The target was a DUF7660 domain-containing protein from Bacteroidota.

Target sequence: MTRKEFIEFIKEFRNDLENNKSEWENQTLENFLEAMERYTEDIQGYYDNFDFKMNADEPSWENFMNILIGSSIYE

Starting nanobody, numbered sequentially along the chain: EVQLLESGGGEVQPGGSLRLSCAASGFISVRHLMSWYRQAPGKQREWVSHIIGGFQTYYAESVKGRFTISRDNAKNTLYLQMSSLRAEDTAVYYCARSKLAKGPEVDVWGQGTLVTVKP

Predicted structure:
């Protein structure tokens, strides 16, 4: 995953927040950041559930994207 | 209510190609994990491919390099381009929607489309 692809994801993610806000569990910055902390701690288990073959301890654009996606809905 | 409807299955010779489509009748976003699974006769359903974030893609080893997952947000449609098909690719193919951060369960299954690769 490239920096350019990550920027395109961010554009789509912002558009999703604007147009589909009711689908987000974590709609405020405070709730989003709190969920991000908890999800980042847990994310390796979710990768394993879907056989992503990713290591959450290795920083990457893919890990950052998946953390952001999960932060929108993690309870 | 979200429904997923697969199409594009059929009979093909070994080495041939097919493109499967999955039309969604409801909400699909970059937050969803979209997937293809398949089930051969007498076998358990197995994972084929995932796409998340619009373009980050993952493949089972058995299909890597031969299959390509993609999505068209404007058409609310998921695709699986299959090439270099082999007899072992014969199965009913299912489209699925999931949320990575909500655990291992698929939210919505499609009805399936049959792909037959002749021996």
């Amino acid at each position: 995953m490239t920096r350019k692809e990550f920027i395109e994801f961010i554009k789509e993610f912002r558009n999703d927040l604007e147009n589909n806000k009711s689908e987000w569990e974590n709609q405020t910055l405070e709730n989003f950041l709190e969920a991000m902390e908890r999800y980042t701690e847990d994310i390796q288990g979710y990768y394993d559930n879907f056989d992503f073959k990713m290591n959450a301890d290795e920083p990457s654009w893919e890990n950052f994207m998946n953390i952001l996606i999960g932060s929108s809905i993690y309870e | 209510e979200v429904q997923l409807l697969e199409s594009g299955g059929g009979e093909v010779q070994p080495g041939g190609s097919l493109r499967l489509s999955c039309a969604a009748s409801g909400f699909i976003s970059v937050r969803h994990l979209m997937s293809w699974y398949r089930q051969a006769p007498g076998k358990q359903r197995e994972w084929v491919s995932h796409i998340i974030g619009g373009f980050q893609t993952y493949y089972a080893e058995s299909v890597k390099g031969r299959f390509t997952i993609s999505r068209d947000n404007a058409k609310n449609t998921l695709y699986l381009q299959m090439s270099s098909l082999r007899a072992e690719d014969t199965a009913v193919y299912y489209c699925a929607r999931s949320k990575l951060a909500k655990g291992p369960e698929v939210d919505v299954w499609g009805q399936g489309t049959l792909v037959t690769v002749k021996p």

Every structure and effect described here came from a model's prediction of the interface, not from measurement.

Q56→H/K102→Y, compared with the starting nanobody, was predicted to reduce affinity. In CDR3, K102 had formed a salt bridge with target E75 and a hydrogen bond to the backbone of I73. The tyrosine instead sat among target Y47, F50, F52 and N66, while H56 in CDR2 exchanged target E62 for M1. The whole binder shifted, and its L33 lost target F50 and F52, so the new aromatic contacts may have come at the expense of existing ones. The starting sequence remained the template, the best design so far.

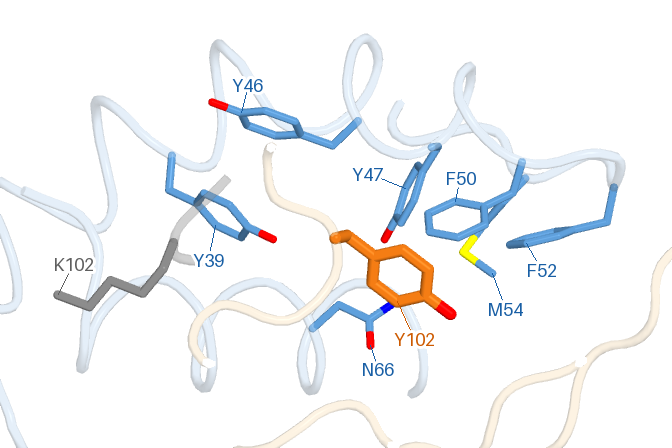
K102→Y near target Y39, Y47, F50 and F52, with the old binder laid onto the new pose (old side chain gray, new orange, target blue). In every panel, a dashed line is a polar contact in that particular model; a bond that most other predictions lack is treated as absent in the text.

According to the prediction, the F27→W/I52→V variant bound worse than the template. F27 in CDR1 had rested against target N20 and E23, but the larger tryptophan found no lasting partner. In CDR2, the shorter valine touched target F52 and M65 instead of I69. A new hydrogen bond from binder S29 to target D16 apparently did not make up the difference.

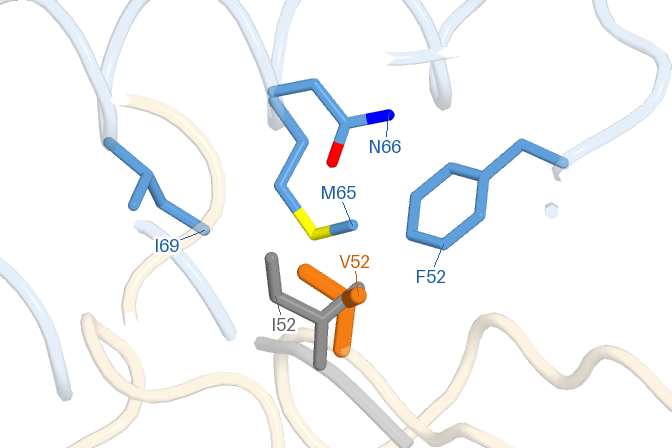
I52→V with target F52, M65, N66 and I69.

The Y58→L/P104→T mutations lowered predicted affinity. The ring of Y58 in CDR2 had spanned target F52 and M54, whereas leucine reached only F52. T104 in CDR3 kept the proline's contact with target N49 and added F50. Binder H50, however, lost its hydrogen bond to the target backbone, a possible cost alongside the smaller surface at position 58.

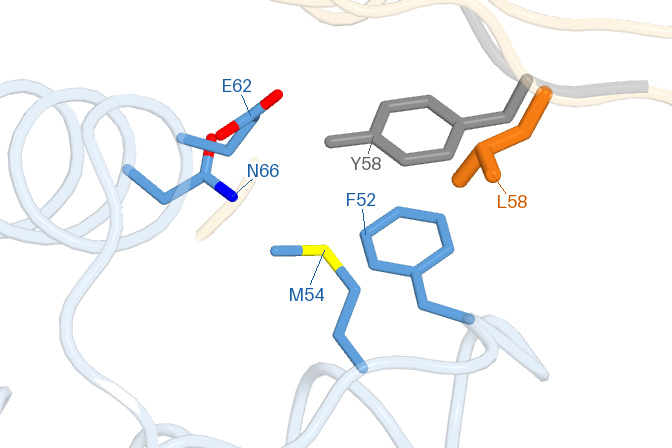
Y58→L beside target F52, M54, E62 and N66.

For K99→F/K102→R, predicted affinity went up. Both CDR3 positions still lay against target I73, and arginine preserved the salt bridge to E75, although the hydrogen bond to the I73 backbone disappeared. Phenylalanine may be a better neighbor than lysine for a hydrophobic isoleucine, but no new partner appeared to explain the gain. Both mutations were carried into the template.

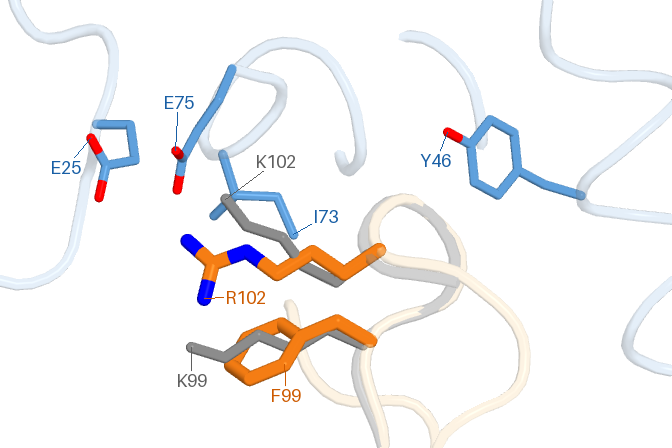
K99→F and K102→R with target E25, Y46, I73 and E75.

Y58→N/A101→G was predicted to weaken binding relative to this new template. Asparagine made no stable contact where the tyrosine had covered target F52 and M54. In CDR3, A101 had nestled against target Y39, G70 and I73, a surface that glycine only grazed. Both mutations removed nonpolar bulk, which probably loosened the fit, and glycine may also have made the loop more flexible.

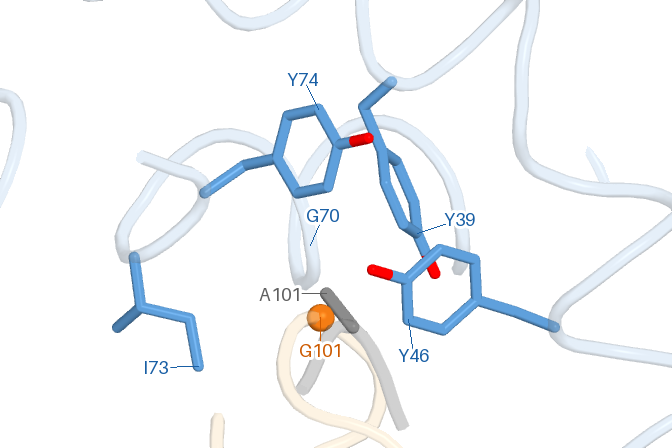
A101→G among target Y39, Y46, G70, I73 and Y74.

In the model, the R31→W/I52→L variant bound far worse than the template. R31 in CDR1 had done two jobs, lying against target F13 and W24 while forming a salt bridge with D16. Tryptophan touched a broad patch and still hydrogen-bonded to D16, but could not balance its charge. Binder L52 kept target I69 and added F52. With so much packing still present, the missing salt bridge was a plausible cause, though neither mutation was tried alone.

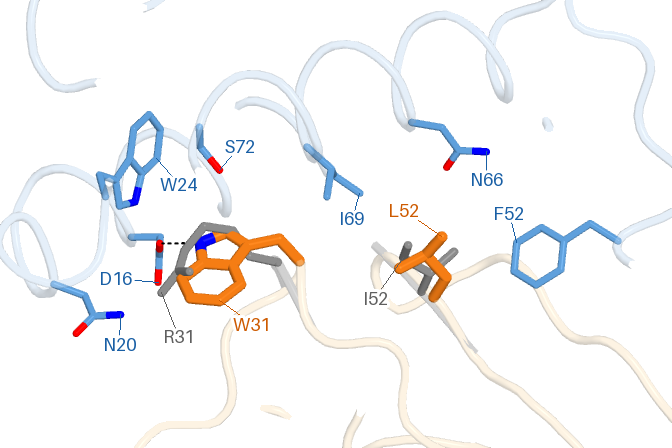
R31→W and I52→L with target D16, W24, F52 and I69.

The R31→K/L33→E mutations sharply reduced computed affinity. Lysine kept the positive charge, pairing with target D16 and E23, but no longer reached F13. Nearby in CDR1, L33 had leaned on target F50 and F52, and glutamate left both rings and merely brushed I69. A carboxylate is a poor match for an aromatic patch, so this result could not show whether lysine alone would have served at position 31.

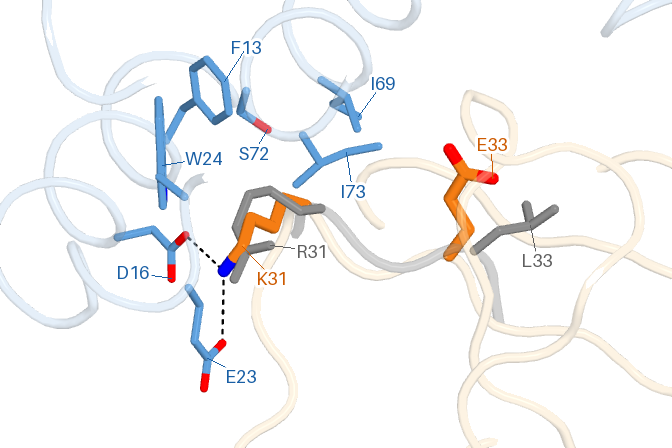
R31→K and L33→E with target F13, D16, E23, W24 and I69.

With F27→R/I52→R, predicted affinity went down. Each arginine found an acid on the target: R27 paired with D16 while staying against N20, and R52 left I69 for F52 and a salt bridge to E62. Meanwhile, binder H50 stopped packing against target F50, and binder F55 lost target M1 and E5. The disturbance to CDR2 may have outweighed the new charge pairs.

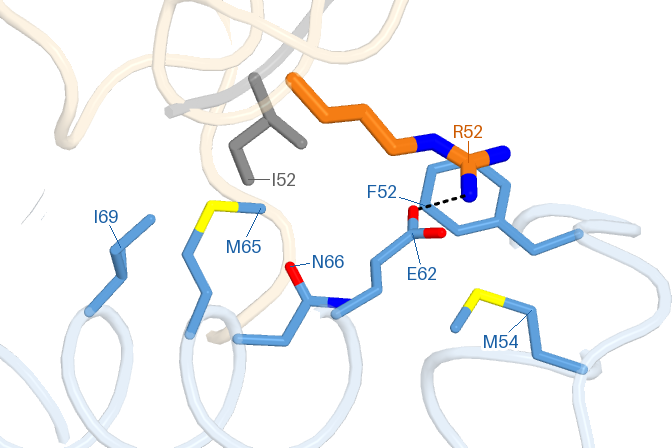
I52→R with target F52, E62, M65 and I69.

F27→R/G54→E, compared with the template, was predicted to enhance affinity. Where phenylalanine had only touched target N20 and E23, arginine hydrogen-bonded to N20, and binder R31 gained a salt bridge to E23. Position 54 in CDR2 had made no consistent contact, and its new glutamate sat near the like charge of target E12, hardly an obvious benefit. The contacts thus hinted that R27 suited this polar, acidic patch and that I52→R had been the liability in the previous variant. Both R27 and E54 joined the template.

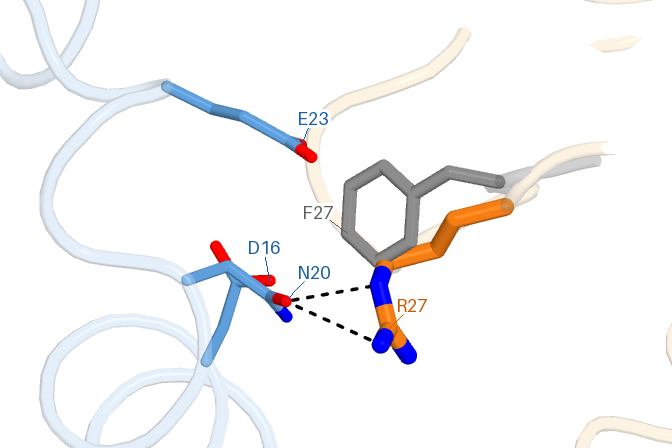
F27→R beside target D16, N20 and E23.

The Y58→N/A101→G variant, made again on the updated template, was predicted to bind far worse. As before, N58 gave up target F52 and M54, and G101 only skimmed the surface where alanine had met Y39 and I73. This time the neighboring binder residue L100 also lost target Y46 and Y47, which might explain why the same mutations cost more here.

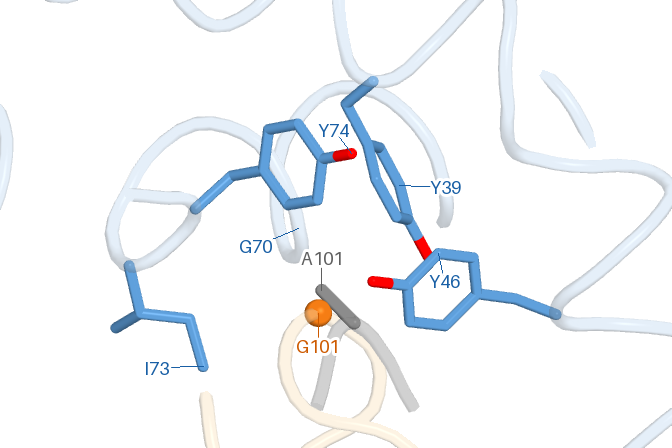
A101→G on the updated template, with target Y39, Y46, G70, I73 and Y74.

The G53→D/L100→F mutations greatly reduced modelled affinity. G53 in CDR2 had lightly touched target M65. Aspartate made fuller contact there, but brought another negative charge near target E12, next to the binder's own E54. In CDR3, F100 kept target Y46, Y47 and F50 and traded N66 for Y39 and F52, while binder P104 lost target N49. Charge repulsion was one reasonable explanation, and strain from the bulkier ring was another.

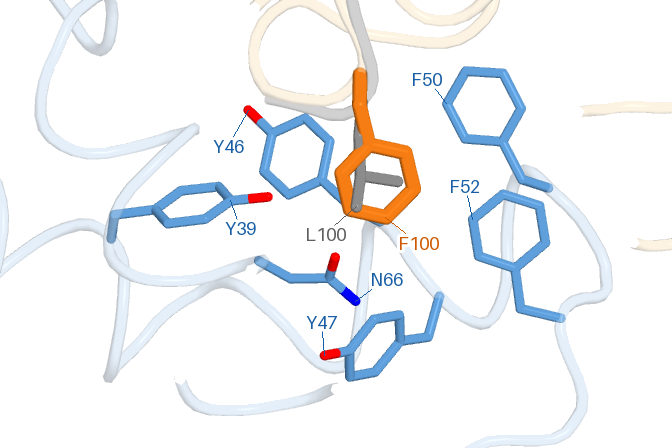
L100→F among target Y39, Y46, Y47, F50, F52 and N66.

For S29→R/H50→F, the affinity prediction fell. S29 in CDR1 had scarcely met target D16, whereas arginine hydrogen-bonded to N20 and formed a salt bridge with E23. Binder R27 lost its own hold on N20, however, suggesting that the two arginines competed for one site. In CDR2, histidine had contacted both target F50 and F52, and its replacement kept only F52.

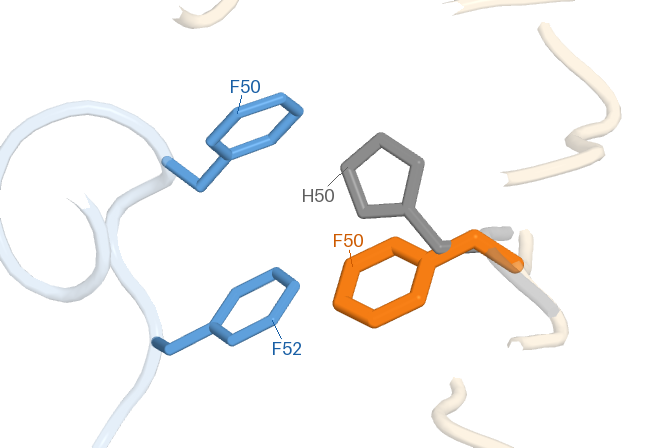
Binder H50→F next to target F50 and F52.

R27→N/P104→Y was expected to bind more weakly than the template. Asparagine swapped the arginine's contacts with target N20 for a hydrogen bond to E23, and took a positive charge away from an acidic region. Tyrosine touched the same target residues as proline had, N49 and F50, so its extra size brought no new partner. Elsewhere, binder A101 slipped off target I73, which may have contributed.

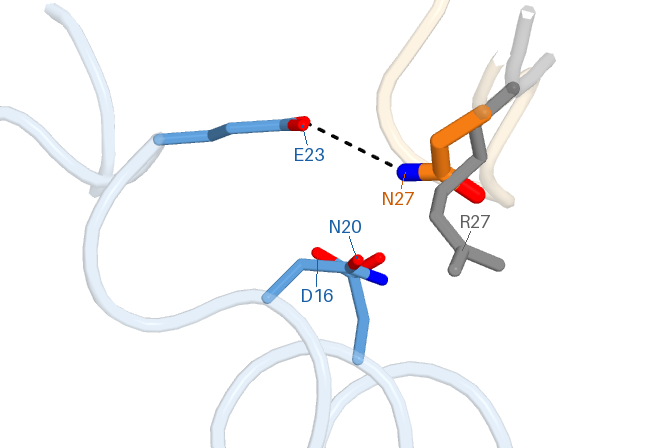
R27→N beside target D16, N20 and E23.

According to the prediction, the S98→A/G103→A variant bound better than the template. In CDR3, S98 had lacked a steady partner, and G103 had only brushed target Y46 and F50. Both alanines now settled against F50, and A103 also packed against Y46 and made a backbone hydrogen bond to N49. Over in CDR1, R27 gained a salt bridge to target D16. Small methyl groups probably filled gaps beside the rings, and replacing glycine may have steadied the loop. The template took on both mutations.

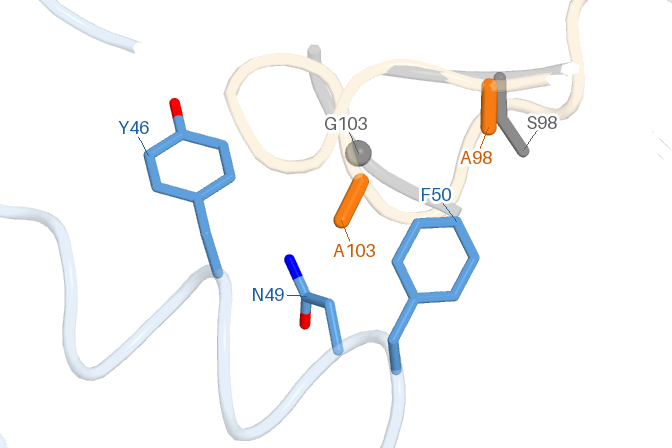
S98→A and G103→A with target Y46, N49 and F50.

The H50→P/Q56→K mutations decreased predicted affinity. H50 had contacted target F50 and F52 and hydrogen-bonded to the backbone of F50. Proline, which has no hydrogen bond donor, retained only F52. Q56 had lain against target E62 and M65 and hydrogen-bonded to N66, yet lysine held on to nothing, even with that glutamate nearby. Either lost hydrogen bond could have mattered.

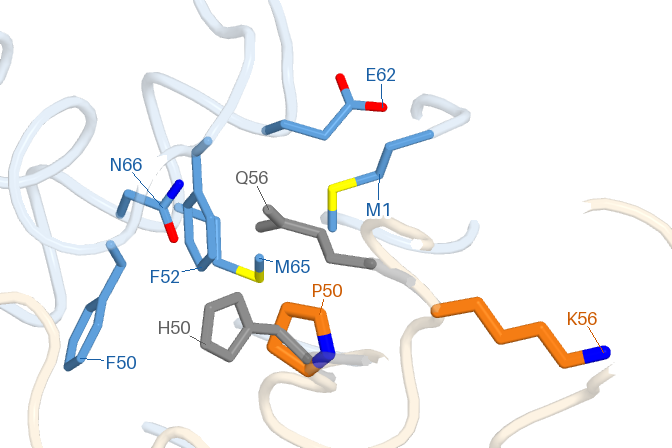
H50→P and Q56→K with target F50, F52, E62, M65 and N66.

With R31→D/F55→M, computed affinity dropped steeply. In the template, R31 formed salt bridges to target D16 and E25, hydrogen-bonded to S72 and the backbone of E23, and lay against F13, W24 and I69. Aspartate kept only I69 and placed a negative charge near D16. Since M55 in CDR2 touched target E5 just as phenylalanine had, the charge reversal looked like the main cause.

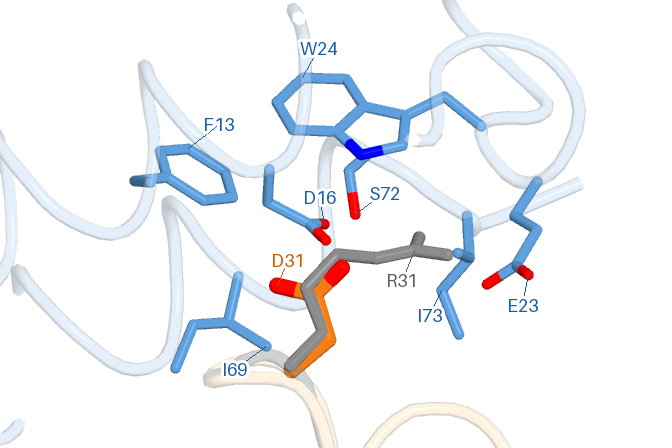
R31→D among target F13, D16, E23, W24, I69 and S72.

R27→K/A103→R, set against the template, was predicted to reduce affinity greatly. Lysine stayed near target N20 and kept the salt bridge to E23, but lacked the arginine's bridge to D16 and hydrogen bond to N20. R103 made only glancing contact with target Y46 and N49, giving up the alanine's close fit and backbone hydrogen bond. A long, charged side chain seemed ill suited to that spot, and binder R31 also lost part of its network.

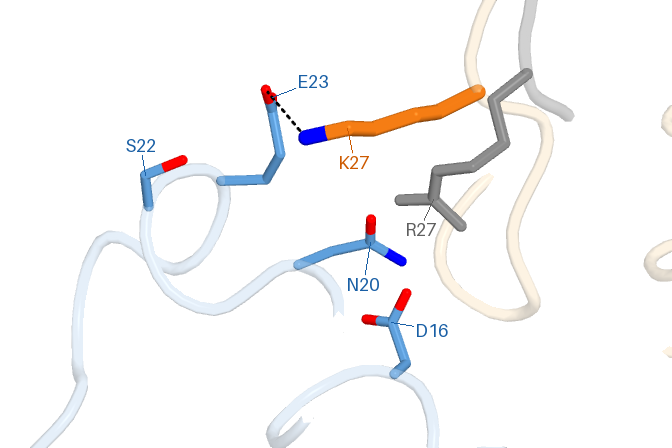
R27→K with target D16, N20, S22 and E23.

The model had the G53→S/A103→P variant binding far worse than the template. Serine, like glycine before it, only grazed target M65. Proline lost target F50 and the backbone hydrogen bond to N49, and hardly reached Y46. It has no backbone NH and restricts the shape of a loop, either of which could have spoiled the arrangement that alanine allowed.

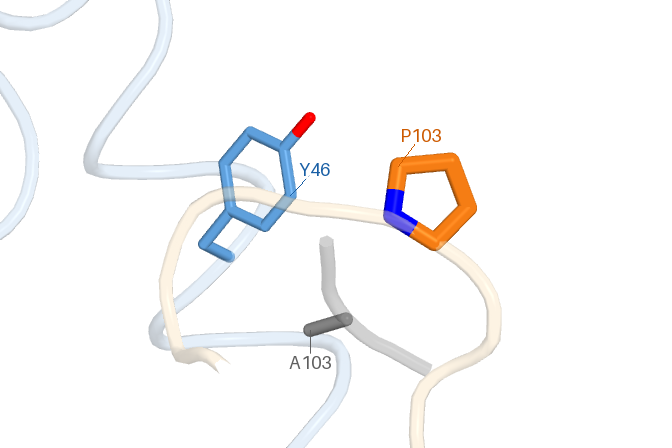
A103→P beside target Y46, with the old binder laid onto the new pose.

The best design overall carried F27→R/G54→E/S98→A/K99→F/K102→R/G103→A. It was predicted to bind far better than the starting nanobody, and its interface was modelled with confidence.

Final sequence: EVQLLESGGGEVQPGGSLRLSCAASGRISVRHLMSWYRQAPGKQREWVSHIIGEFQTYYAESVKGRFTISRDNAKNTLYLQMSSLRAEDTAVYYCARAFLARAPEVDVWGQGTLVTVKP

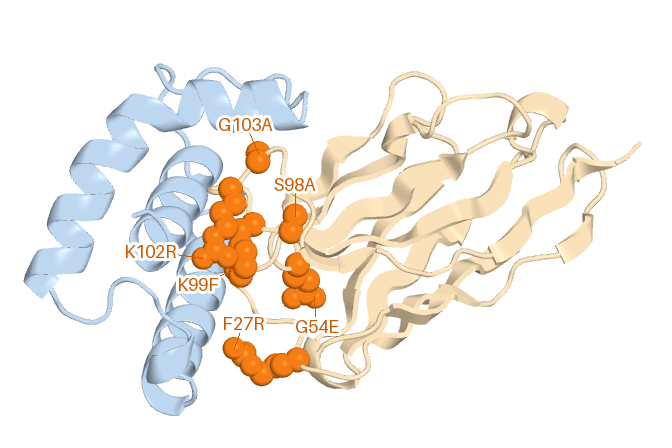
The final complex, with the target pale blue, the binder pale orange and the side chains that differ from the start as orange spheres.

Because mutations always came in pairs, the preferences at single positions remained inferences. In CDR1, the predictions favored arginine at 27 and 31, facing the target's polar, acidic patch of D16, N20, E23 and E25. Every variant that replaced R31 fared far worse, consistent with a need for both charge and reach. Around target F50 and F52, they favored keeping the binder's hydrophobic L33 and I52 and aromatic Y58, with H50 and Q56 supplying hydrogen bonds.

In CDR3, the predictions favored a close, mostly nonpolar fit: alanines at 98, 101 and 103, L100 against target Y46 and Y47, and P104 beside target N49. Next to target I73, they preferred an aromatic F99 together with a positively charged R102.

The changes to avoid were acids at binder positions 31, 33 and 53, trimming 58 and 101 together, and arginine or proline at 103. Extra bulk or a new salt bridge was no guarantee of better predicted binding, especially when neighboring residues lost their contacts in exchange.